# Shaping a minibinder against an MBL fold metallo-hydrolase

The target was an MBL fold metallo-hydrolase from the Terrabacteria group.

Target sequence: MTAPRPQTHGPVRLWSTPTGPLQENALLIAGEQNEGFLIDPGDEAERLLALVRGSGVTVRAILLTHAHFDHIGAVQPLREALEVPVFLHVADQPLYQLGAASAGRWNLPFTQPEAPDQEIVQGQTFTAGDLTLTAREVPGHSPGHVVFTAPGLVIAGDTLFQGGIGRTDLPGGDHPTLLRSIAAELLTLPEDTAVYPGHGPRTTVGAERRSNPFLR

Starting binder sequence: SESKKLEKQAAKEFKKAAKDGDIEKMVEIMTKYIAILLKELKDEEQAKEGLKNLQEMAEEAKKKGDEDSLKLIYRSIKNIFKQYIRYPF

Predicted starting complex, target first:
Amino acid sequence: MTAPRPQTHGPVRLWSTPTGPLQENALLIAGEQNEGFLIDPGDEAERLLALVRGSGVTVRAILLTHAHFDHIGAVQPLREALEVPVFLHVADQPLYQLGAASAGRWNLPFTQPEAPDQEIVQGQTFTAGDLTLTAREVPGHSPGHVVFTAPGLVIAGDTLFQGGIGRTDLPGGDHPTLLRSIAAELLTLPEDTAVYPGHGPRTTVGAERRSNPFLR
Amino acid sequence: SESKKLEKQAAKEFKKAAKDGDIEKMVEIMTKYIAILLKELKDEEQAKEGLKNLQEMAEEAKKKGDEDSLKLIYRSIKNIFKQYIRYPF
Repeated sequence: MTAPRPQTHGPVRLWSTPTGPLQENALLIAGEQNEGFLIDPGDEAERLLALVRGSGVTVRAILLTHAHFDHIGAVQPLREALEVPVFLHVADQPLYQLGAASAGRWNLPFTQPEAPDQEIVQGQTFTAGDLTLTAREVPGHSPGHVVFTAPGLVIAGDTLFQGGIGRTDLPGGDHPTLLRSIAAELLTLPEDTAVYPGHGPRTTVGAERRSNPFLR
Repeated sequence: SESKKLEKQAAKEFKKAAKDGDIEKMVEIMTKYIAILLKELKDEEQAKEGLKNLQEMAEEAKKKGDEDSLKLIYRSIKNIFKQYIRYPF
């Protein structure tokens, strides 16, 4: 299999690759100085490590949009191999701690990672060389869900999809909260902003504002 | 039970496909079995066992470096979750 090529957004490079049985998109993002972040490493730790090593990016942290099990399944081996801290919003720590139980309900293989190292708070910035990401709270799919913004893009996790939104019927979900959060934090971004979701193909804010049936 | 009758039938077909080395057929048989369990028989417990078998096949494909089989198996598991379990997205 050929290594994926990054998408570019000015000085920013972003790799998005589906991992594991639920095909969750793990992301590597870097600036021109080859420093960056690994986001939502859901599964297939060896393949993700090979991606990081082959890209030449120095990963400074693992950042989590939220803590459903399919977004955190490779956290432990990758935090150890890369020797970096793991960041998660505090409101999702109960979900994080239930990863093995949640995956086990469906007999999915999962090794519970150790607790995150640091918390994410609203408006927090994450800097790696010339790259800066800003975390924004977008609850509703999970109580501690965040997105990460940079010029021209948003890493949206499981909030906004091409033609859909995150489900809200799991514990800690709330549909009115998700709709308000998307409207406040995502639909206010420039229409050309690329949306990199946790599942499925990328989209744009403008396309979803115009035609997403769950936002009308 | 109807689930056990279905299991025995699927196991026969699966063994035949496995003997032929037909990974695509093995995945098709397991996927169809799991779909019937979830959609028609509402037997979540047996469906979980079927999913475990698919995941074991995926682990075996990973160990062998069989990327084509791994993609096929993962697509089938994702479709089962999307269509019949509606998790996680």

All structures and effects on binding described here were computed, not measured.

## Binder helices 3 and 4

Trial 1 introduced p.Gln55Met into binder helix 3, and the modelled interaction became stronger. The starting design could not be placed reliably on the target, whereas the variant settled with Met55 against target Pro21, Leu108 and Pro109. A flexible, nonpolar methionine probably suited this hydrophobic patch better than a polar amide. The variant became the current lead.

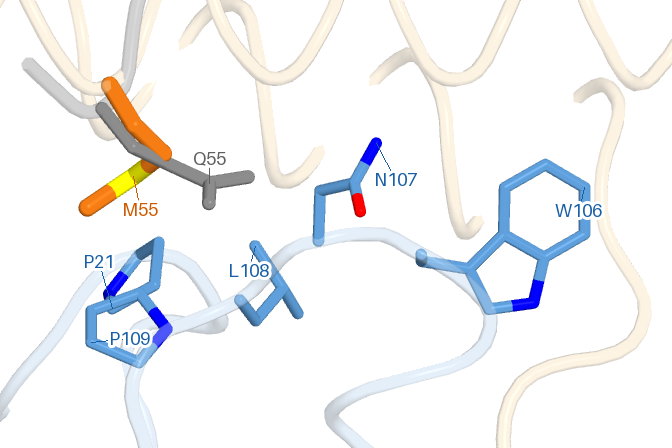
The p.Gln55Met site, with the old side chain in gray, the new one in orange, and target Pro21, Trp106, Asn107, Leu108 and Pro109 in blue. The close-ups each come from a single predicted structure, whose polar contacts are dashed; the text counts only contacts that most of the models share.

In trial 2, p.Ile85Gln in helix 4 ranked lower than the current lead. Binder Ile85 had rested against target Trp106, and with glutamine there the complex no longer had a dependable arrangement. The indole ring apparently needed a nonpolar partner, and isoleucine was retained.

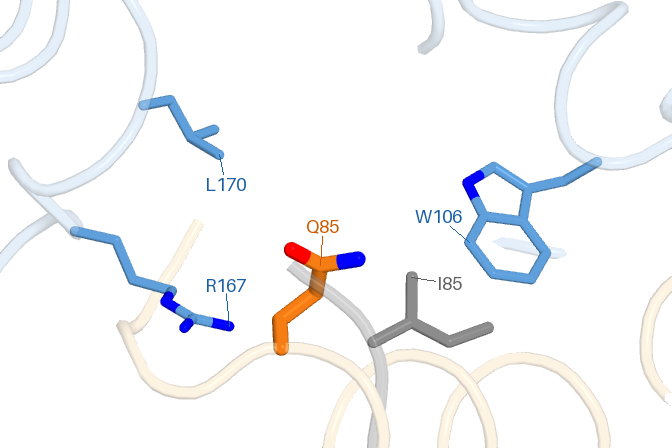
The p.Ile85Gln variant overlaid on the earlier pose, with target Trp106, Arg167 and Leu170.

Trial 3 tested p.Ile77Arg, also in helix 4, which was predicted to be very harmful. Binder Ile77 had lain against target Pro21, but the arginine variant had no well-defined placement. Burying a long, charged side chain against a proline ring would likely cost hydration with little in return. The mutation was discarded.

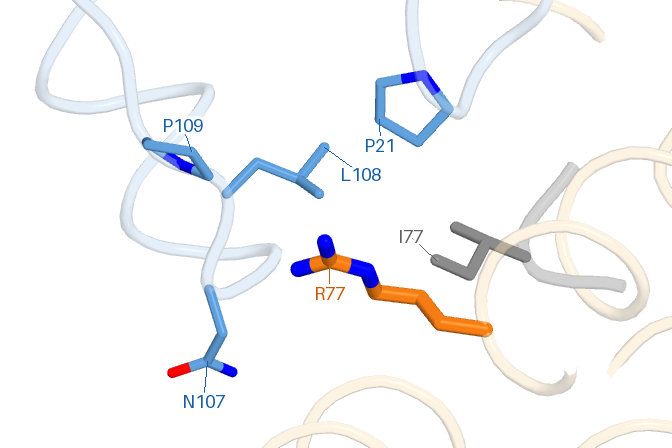
The p.Ile77Arg site beside target Pro21, Asn107, Leu108 and Pro109.

## The C-terminal loop and nearby helices

With p.Arg86Gly in the binder's C-terminal loop, the design in trial 4 ranked higher. Arg86 had only grazed target Arg167, whereas Gly86 formed a hydrogen bond to it through the backbone. Neighboring binder Tyr87 also gained packing against target His199. Removing a bulky, positive side chain may have let the main chain approach the positive target residue. Glycine was carried forward.

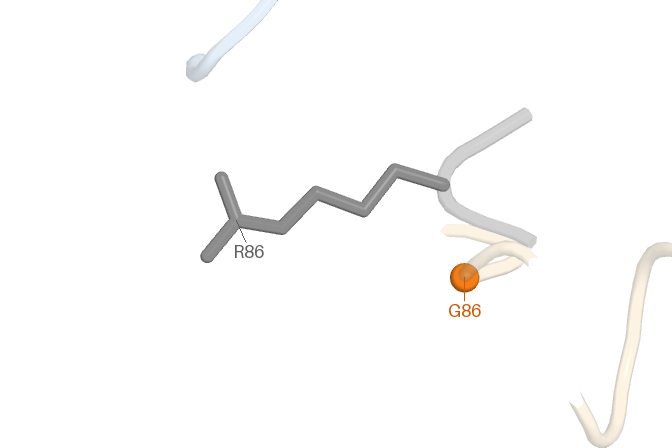
The p.Arg86Gly site, with the old binder overlaid on the new pose and no target residue near enough to be drawn.

Trial 5 combined mutations in helix 4 and the loop, p.Lys71Leu/p.Tyr87Trp, and strengthened the modelled interaction. Binder Lys71 had made no consistent contact, and Leu71 merely brushed target Gln23. Binder Tyr87 had packed against and hydrogen-bonded to target His199, while Trp87 lay instead among target Leu22, His68, Phe69 and Leu170. The larger ring plausibly covered this aromatic and aliphatic surface better, although neither mutation was tested alone, so neither could be given the credit. Both entered the current lead.

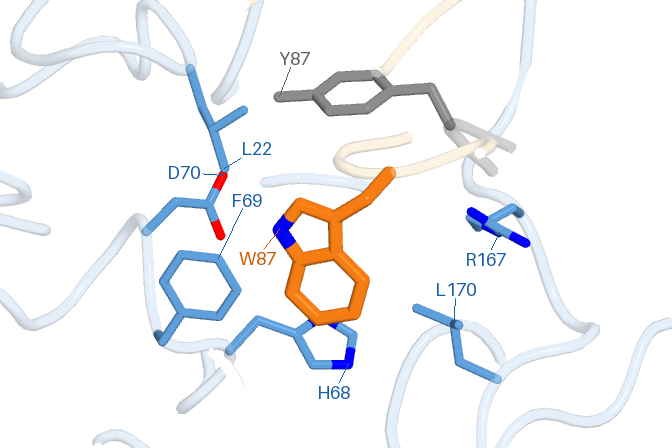
The p.Tyr87Trp site among target Leu22, His68, Phe69, Asp70, Arg167 and Leu170, with the old binder overlaid on the new pose.

Trial 6 paired mutations in helices 3 and 4, p.Lys48Met/p.Ile85Tyr, and the design ranked far lower. Binder Lys48 had packed against target Arg105 and Trp106 and hydrogen-bonded to the backbone of Arg105, despite their like charges. Its own backbone had bonded to target Asn107. Met48 kept only the packing with Trp106.

Binder Tyr85 still met Trp106 and added a backbone hydrogen bond to target Arg167. However, binder Glu44 lost its salt bridge to Arg105, and both it and binder Leu51 parted from Trp106. Either the loss of lysine's amino group or the bulk of tyrosine could have disturbed this network. Neither mutation was kept.

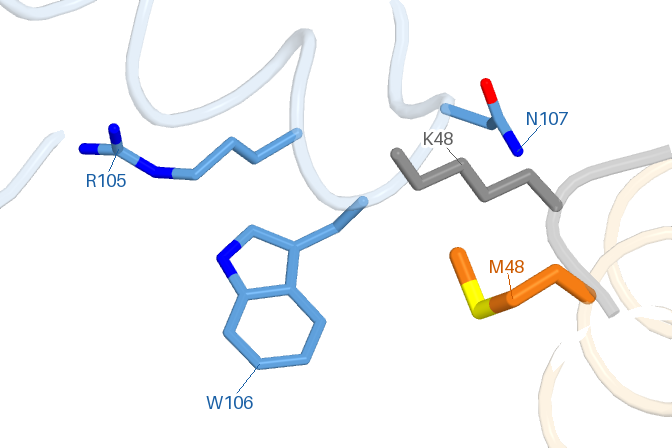
The p.Lys48Met site with target Arg105, Trp106 and Asn107.

The loop mutation of trial 7, p.Pro88Glu, made the modelled interaction much weaker. Binder Pro88 had nestled against target Leu22, Asp70 and His199, whereas Glu88 offered only a backbone hydrogen bond to target Arg167. Proline's ring probably supplied both packing and a constraint on the loop, and a carboxylate may have been unwelcome near Asp70. Proline stayed.

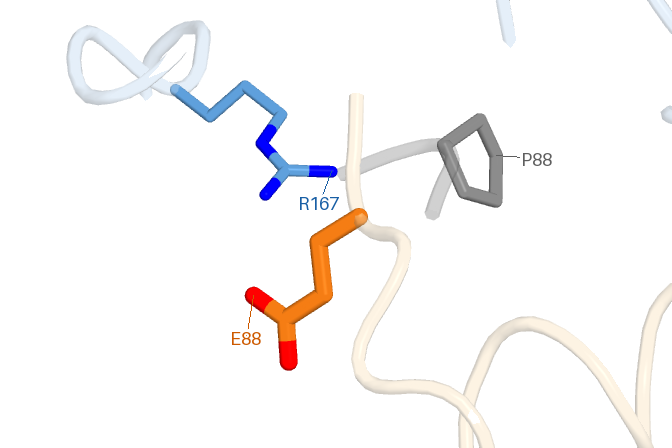
The p.Pro88Glu site and target Arg167, with the old binder overlaid on the new pose.

## Around target Arg105, Trp106 and Arg167

In trial 8, p.Glu44Ala in binder helix 3 was predicted to be harmless, ranking about level with the current lead. The glutamate's salt bridge to target Arg105 and its packing with Trp106 disappeared, and the binder adopted a different pose in which Ala44 just reached target Asp169. The salt bridge thus seemed dispensable, though the shift complicated the comparison. The current lead was unchanged.

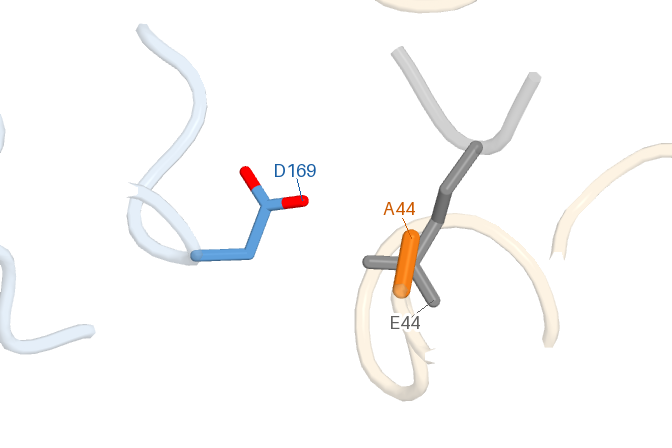
The p.Glu44Ala site and target Asp169, with the old binder overlaid on the new pose.

Trial 9 placed p.Leu38Ile in helix 2, and the variant ranked much lower. Neither side chain touched the target consistently, so direct contacts did not explain the result. Elsewhere, binder Trp87 left target Leu170 and gained a backbone hydrogen bond to target Arg167, while binder Phe89 lost its main-chain bond to the backbone of Arg167. Isoleucine branches closer to the backbone than leucine and may have altered the binder's internal packing. Leucine was retained.

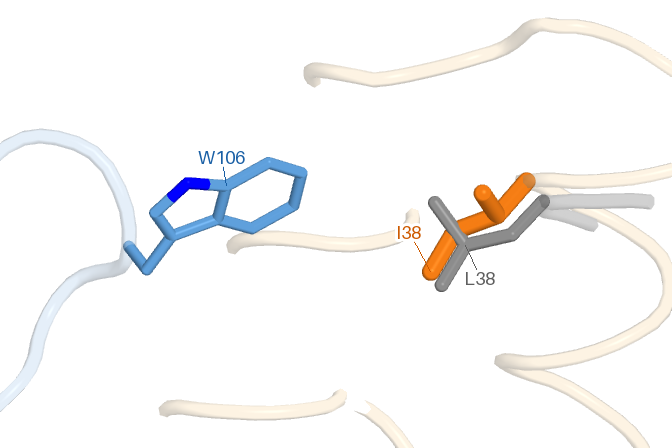
The p.Leu38Ile site, shown with target Trp106.

The modelled interaction weakened sharply in trial 10, which put p.Gly86Phe in the loop. Phe86 packed against target Arg167 and Leu170, but glycine's backbone hydrogen bond to Arg167 was gone. So were the contact of binder Trp87 with Leu170 and the main-chain bond of binder Phe89 with Arg167. Together with the earlier arginine, this suggested that large side chains at position 86 interfered with the seating of the loop. Glycine remained.

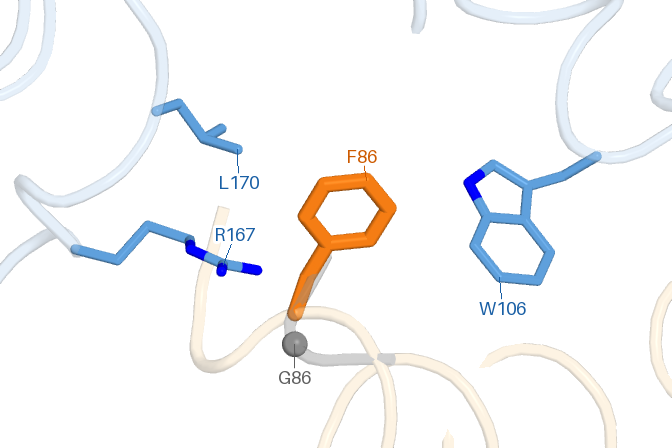
The p.Gly86Phe site with target Trp106, Arg167 and Leu170.

Trial 11 returned to helix 3 with p.Glu44Asn, which was predicted to be harmful. The pose changed, and binder Asn44 hydrogen-bonded to target Asp169 in place of the glutamate's contacts with Arg105 and Trp106. Because alanine had given up the same contacts without penalty, their loss alone could not account for the outcome. Asparagine's poorer helix propensity may have contributed. The current lead kept Glu44.

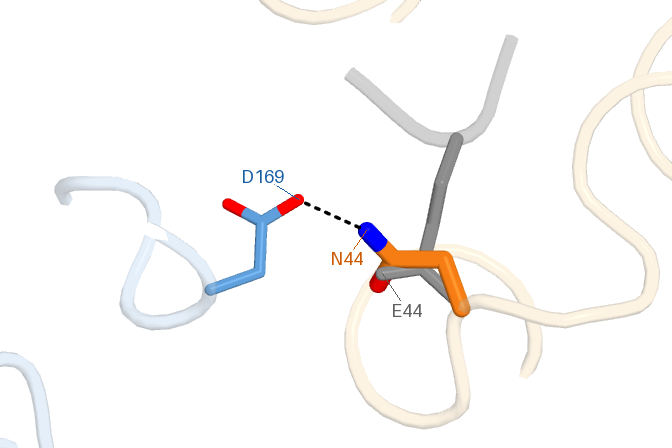
The p.Glu44Asn site and target Asp169, with the old binder overlaid on the new pose.

## The helical face and the seating of the loop

In trial 12, p.Lys78Ala in helix 4 was predicted to be helpful. Like lysine, binder Ala78 formed a hydrogen bond between its backbone and that of target Pro21, and packed against target Leu22 and Gln23. The differences lay in the loop. Binder Trp87 traded target Phe69 and Leu170 for His199, while binder Phe89 gained target His68 and Asp70 and lost its main-chain bond to Arg167. A small, helix-favoring residue may have made the close backbone approach easier. Alanine was carried forward.

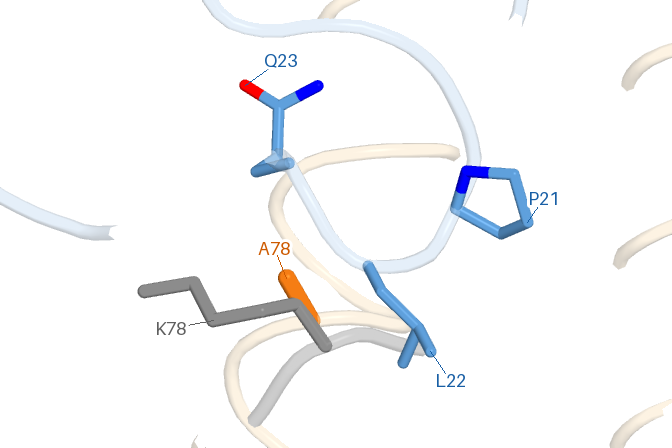
The p.Lys78Ala site beside target Pro21, Leu22 and Gln23.

Trial 13, p.Leu51Phe in helix 3, left the ranking essentially unchanged. Both side chains lay against target Trp106, so an aromatic ring seemed to offer no advantage. Binder Lys48 gained packing with target Asn107 and lost both its hydrogen bond and its like-charge proximity to Arg105. Binder Ile85 gained a backbone bond to target Arg167, while binder Phe89 left target Asp70. These changes may have cancelled out, and Leu51 stayed.

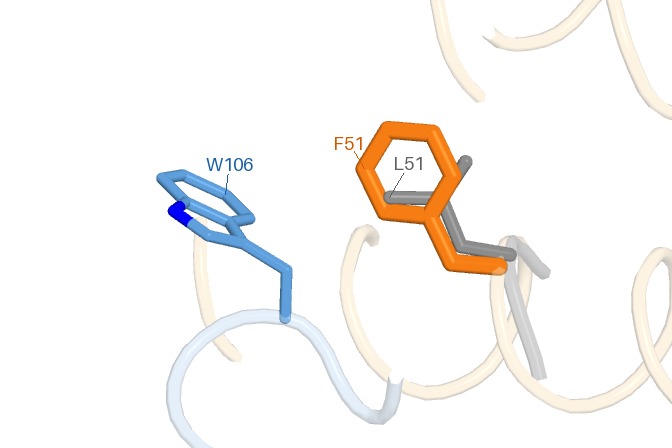
The p.Leu51Phe site with target Trp106.

The design in trial 14, carrying p.Ala78Arg in helix 4, ranked lower. Arg78 preserved the contacts with target Pro21, Leu22 and Gln23, but the loop rearranged. Binder Trp87 moved from target His199 to His68 and Phe69, binder Phe89 lost target His68 and Asp70, and binder Ile85 gained a backbone bond to target Arg167. As both lysine and arginine ranked below alanine, length or positive charge was probably a liability here. Ala78 was retained.

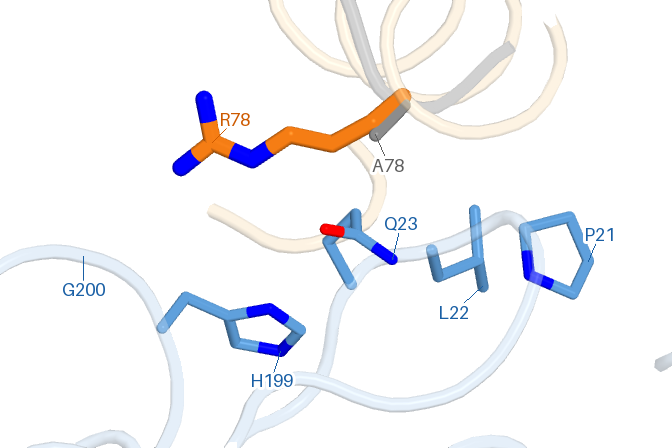
The p.Ala78Arg site with target Pro21, Leu22, Gln23, His199 and Gly200.

Trial 15 changed the binder's C-terminal residue with p.Phe89Tyr, and the modelled interaction grew stronger. Phe89 had packed against target His68, Phe69 and Asp70, with a backbone hydrogen bond to His141. Tyr89 lay against target Phe161 and Arg167 instead. Binder Trp87 exchanged target His199 for Leu22 and His68, binder Ile85 gained a backbone bond to Arg167, and binder Leu51 lost contact with target Trp106. The more polar ring may have preferred the new site, leaving room for Trp87, although no hydrogen bond from its hydroxyl to the target appeared. The mutation was kept.

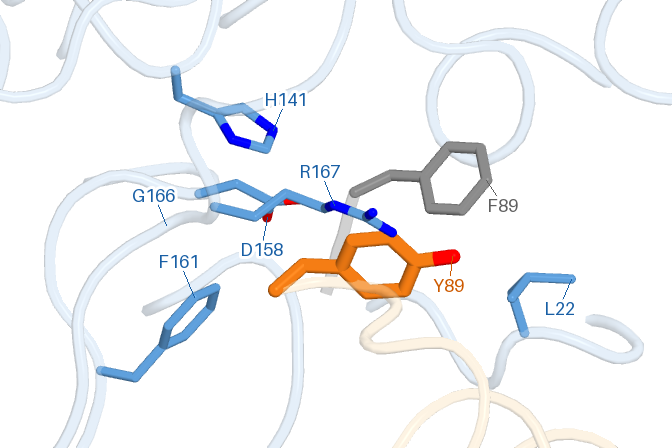
The p.Phe89Tyr site with target Leu22, His141, Asp158, Phe161, Gly166 and Arg167, with the old binder overlaid on the new pose.

## The interface as a whole

The best design carried p.Gln55Met/p.Lys71Leu/p.Lys78Ala/p.Arg86Gly/p.Tyr87Trp/p.Phe89Tyr. It ranked far above the starting design, and its interface was predicted with confidence.

Final binder sequence: SESKKLEKQAAKEFKKAAKDGDIEKMVEIMTKYIAILLKELKDEEQAKEGLKNLMEMAEEAKKKGDEDSLLLIYRSIANIFKQYIGWPY

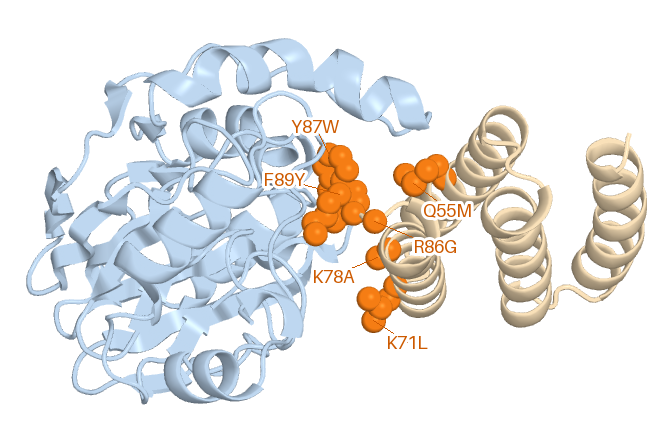
The final complex, with the target in pale blue, the binder in pale orange, and side chains that differ from the start as orange spheres.

On the binder's helices, the predictions favored nonpolar side chains at Met55, Ile77 and Ile85. Together with the untested Phe81, these covered target Pro21, Leu22, Trp106, Leu108 and Pro109. Small alanine was preferred at binder position 78, where the two backbones met. Binder Glu44 and Lys48 added polar contacts around target Arg105, although alanine could replace the former and the latter was never changed alone.

In the binder's loop, the predictions favored glycine at 86, proline at 88 and tyrosine at 89, with backbone groups available to bond with target Arg167. Tryptophan at 87, introduced alongside Leu71, supplied a large ring for the surface around target His68 and Phe69.

The predictions argued against glutamine at binder position 85 or arginine at 77 in the hydrophobic face, long positive side chains at 78, bulk at 86 and glutamate at 88. They also disfavored asparagine at 44, the pairing of Met48 with Tyr85, and even the conservative change to isoleucine at 38, a position with no lasting contact with the target.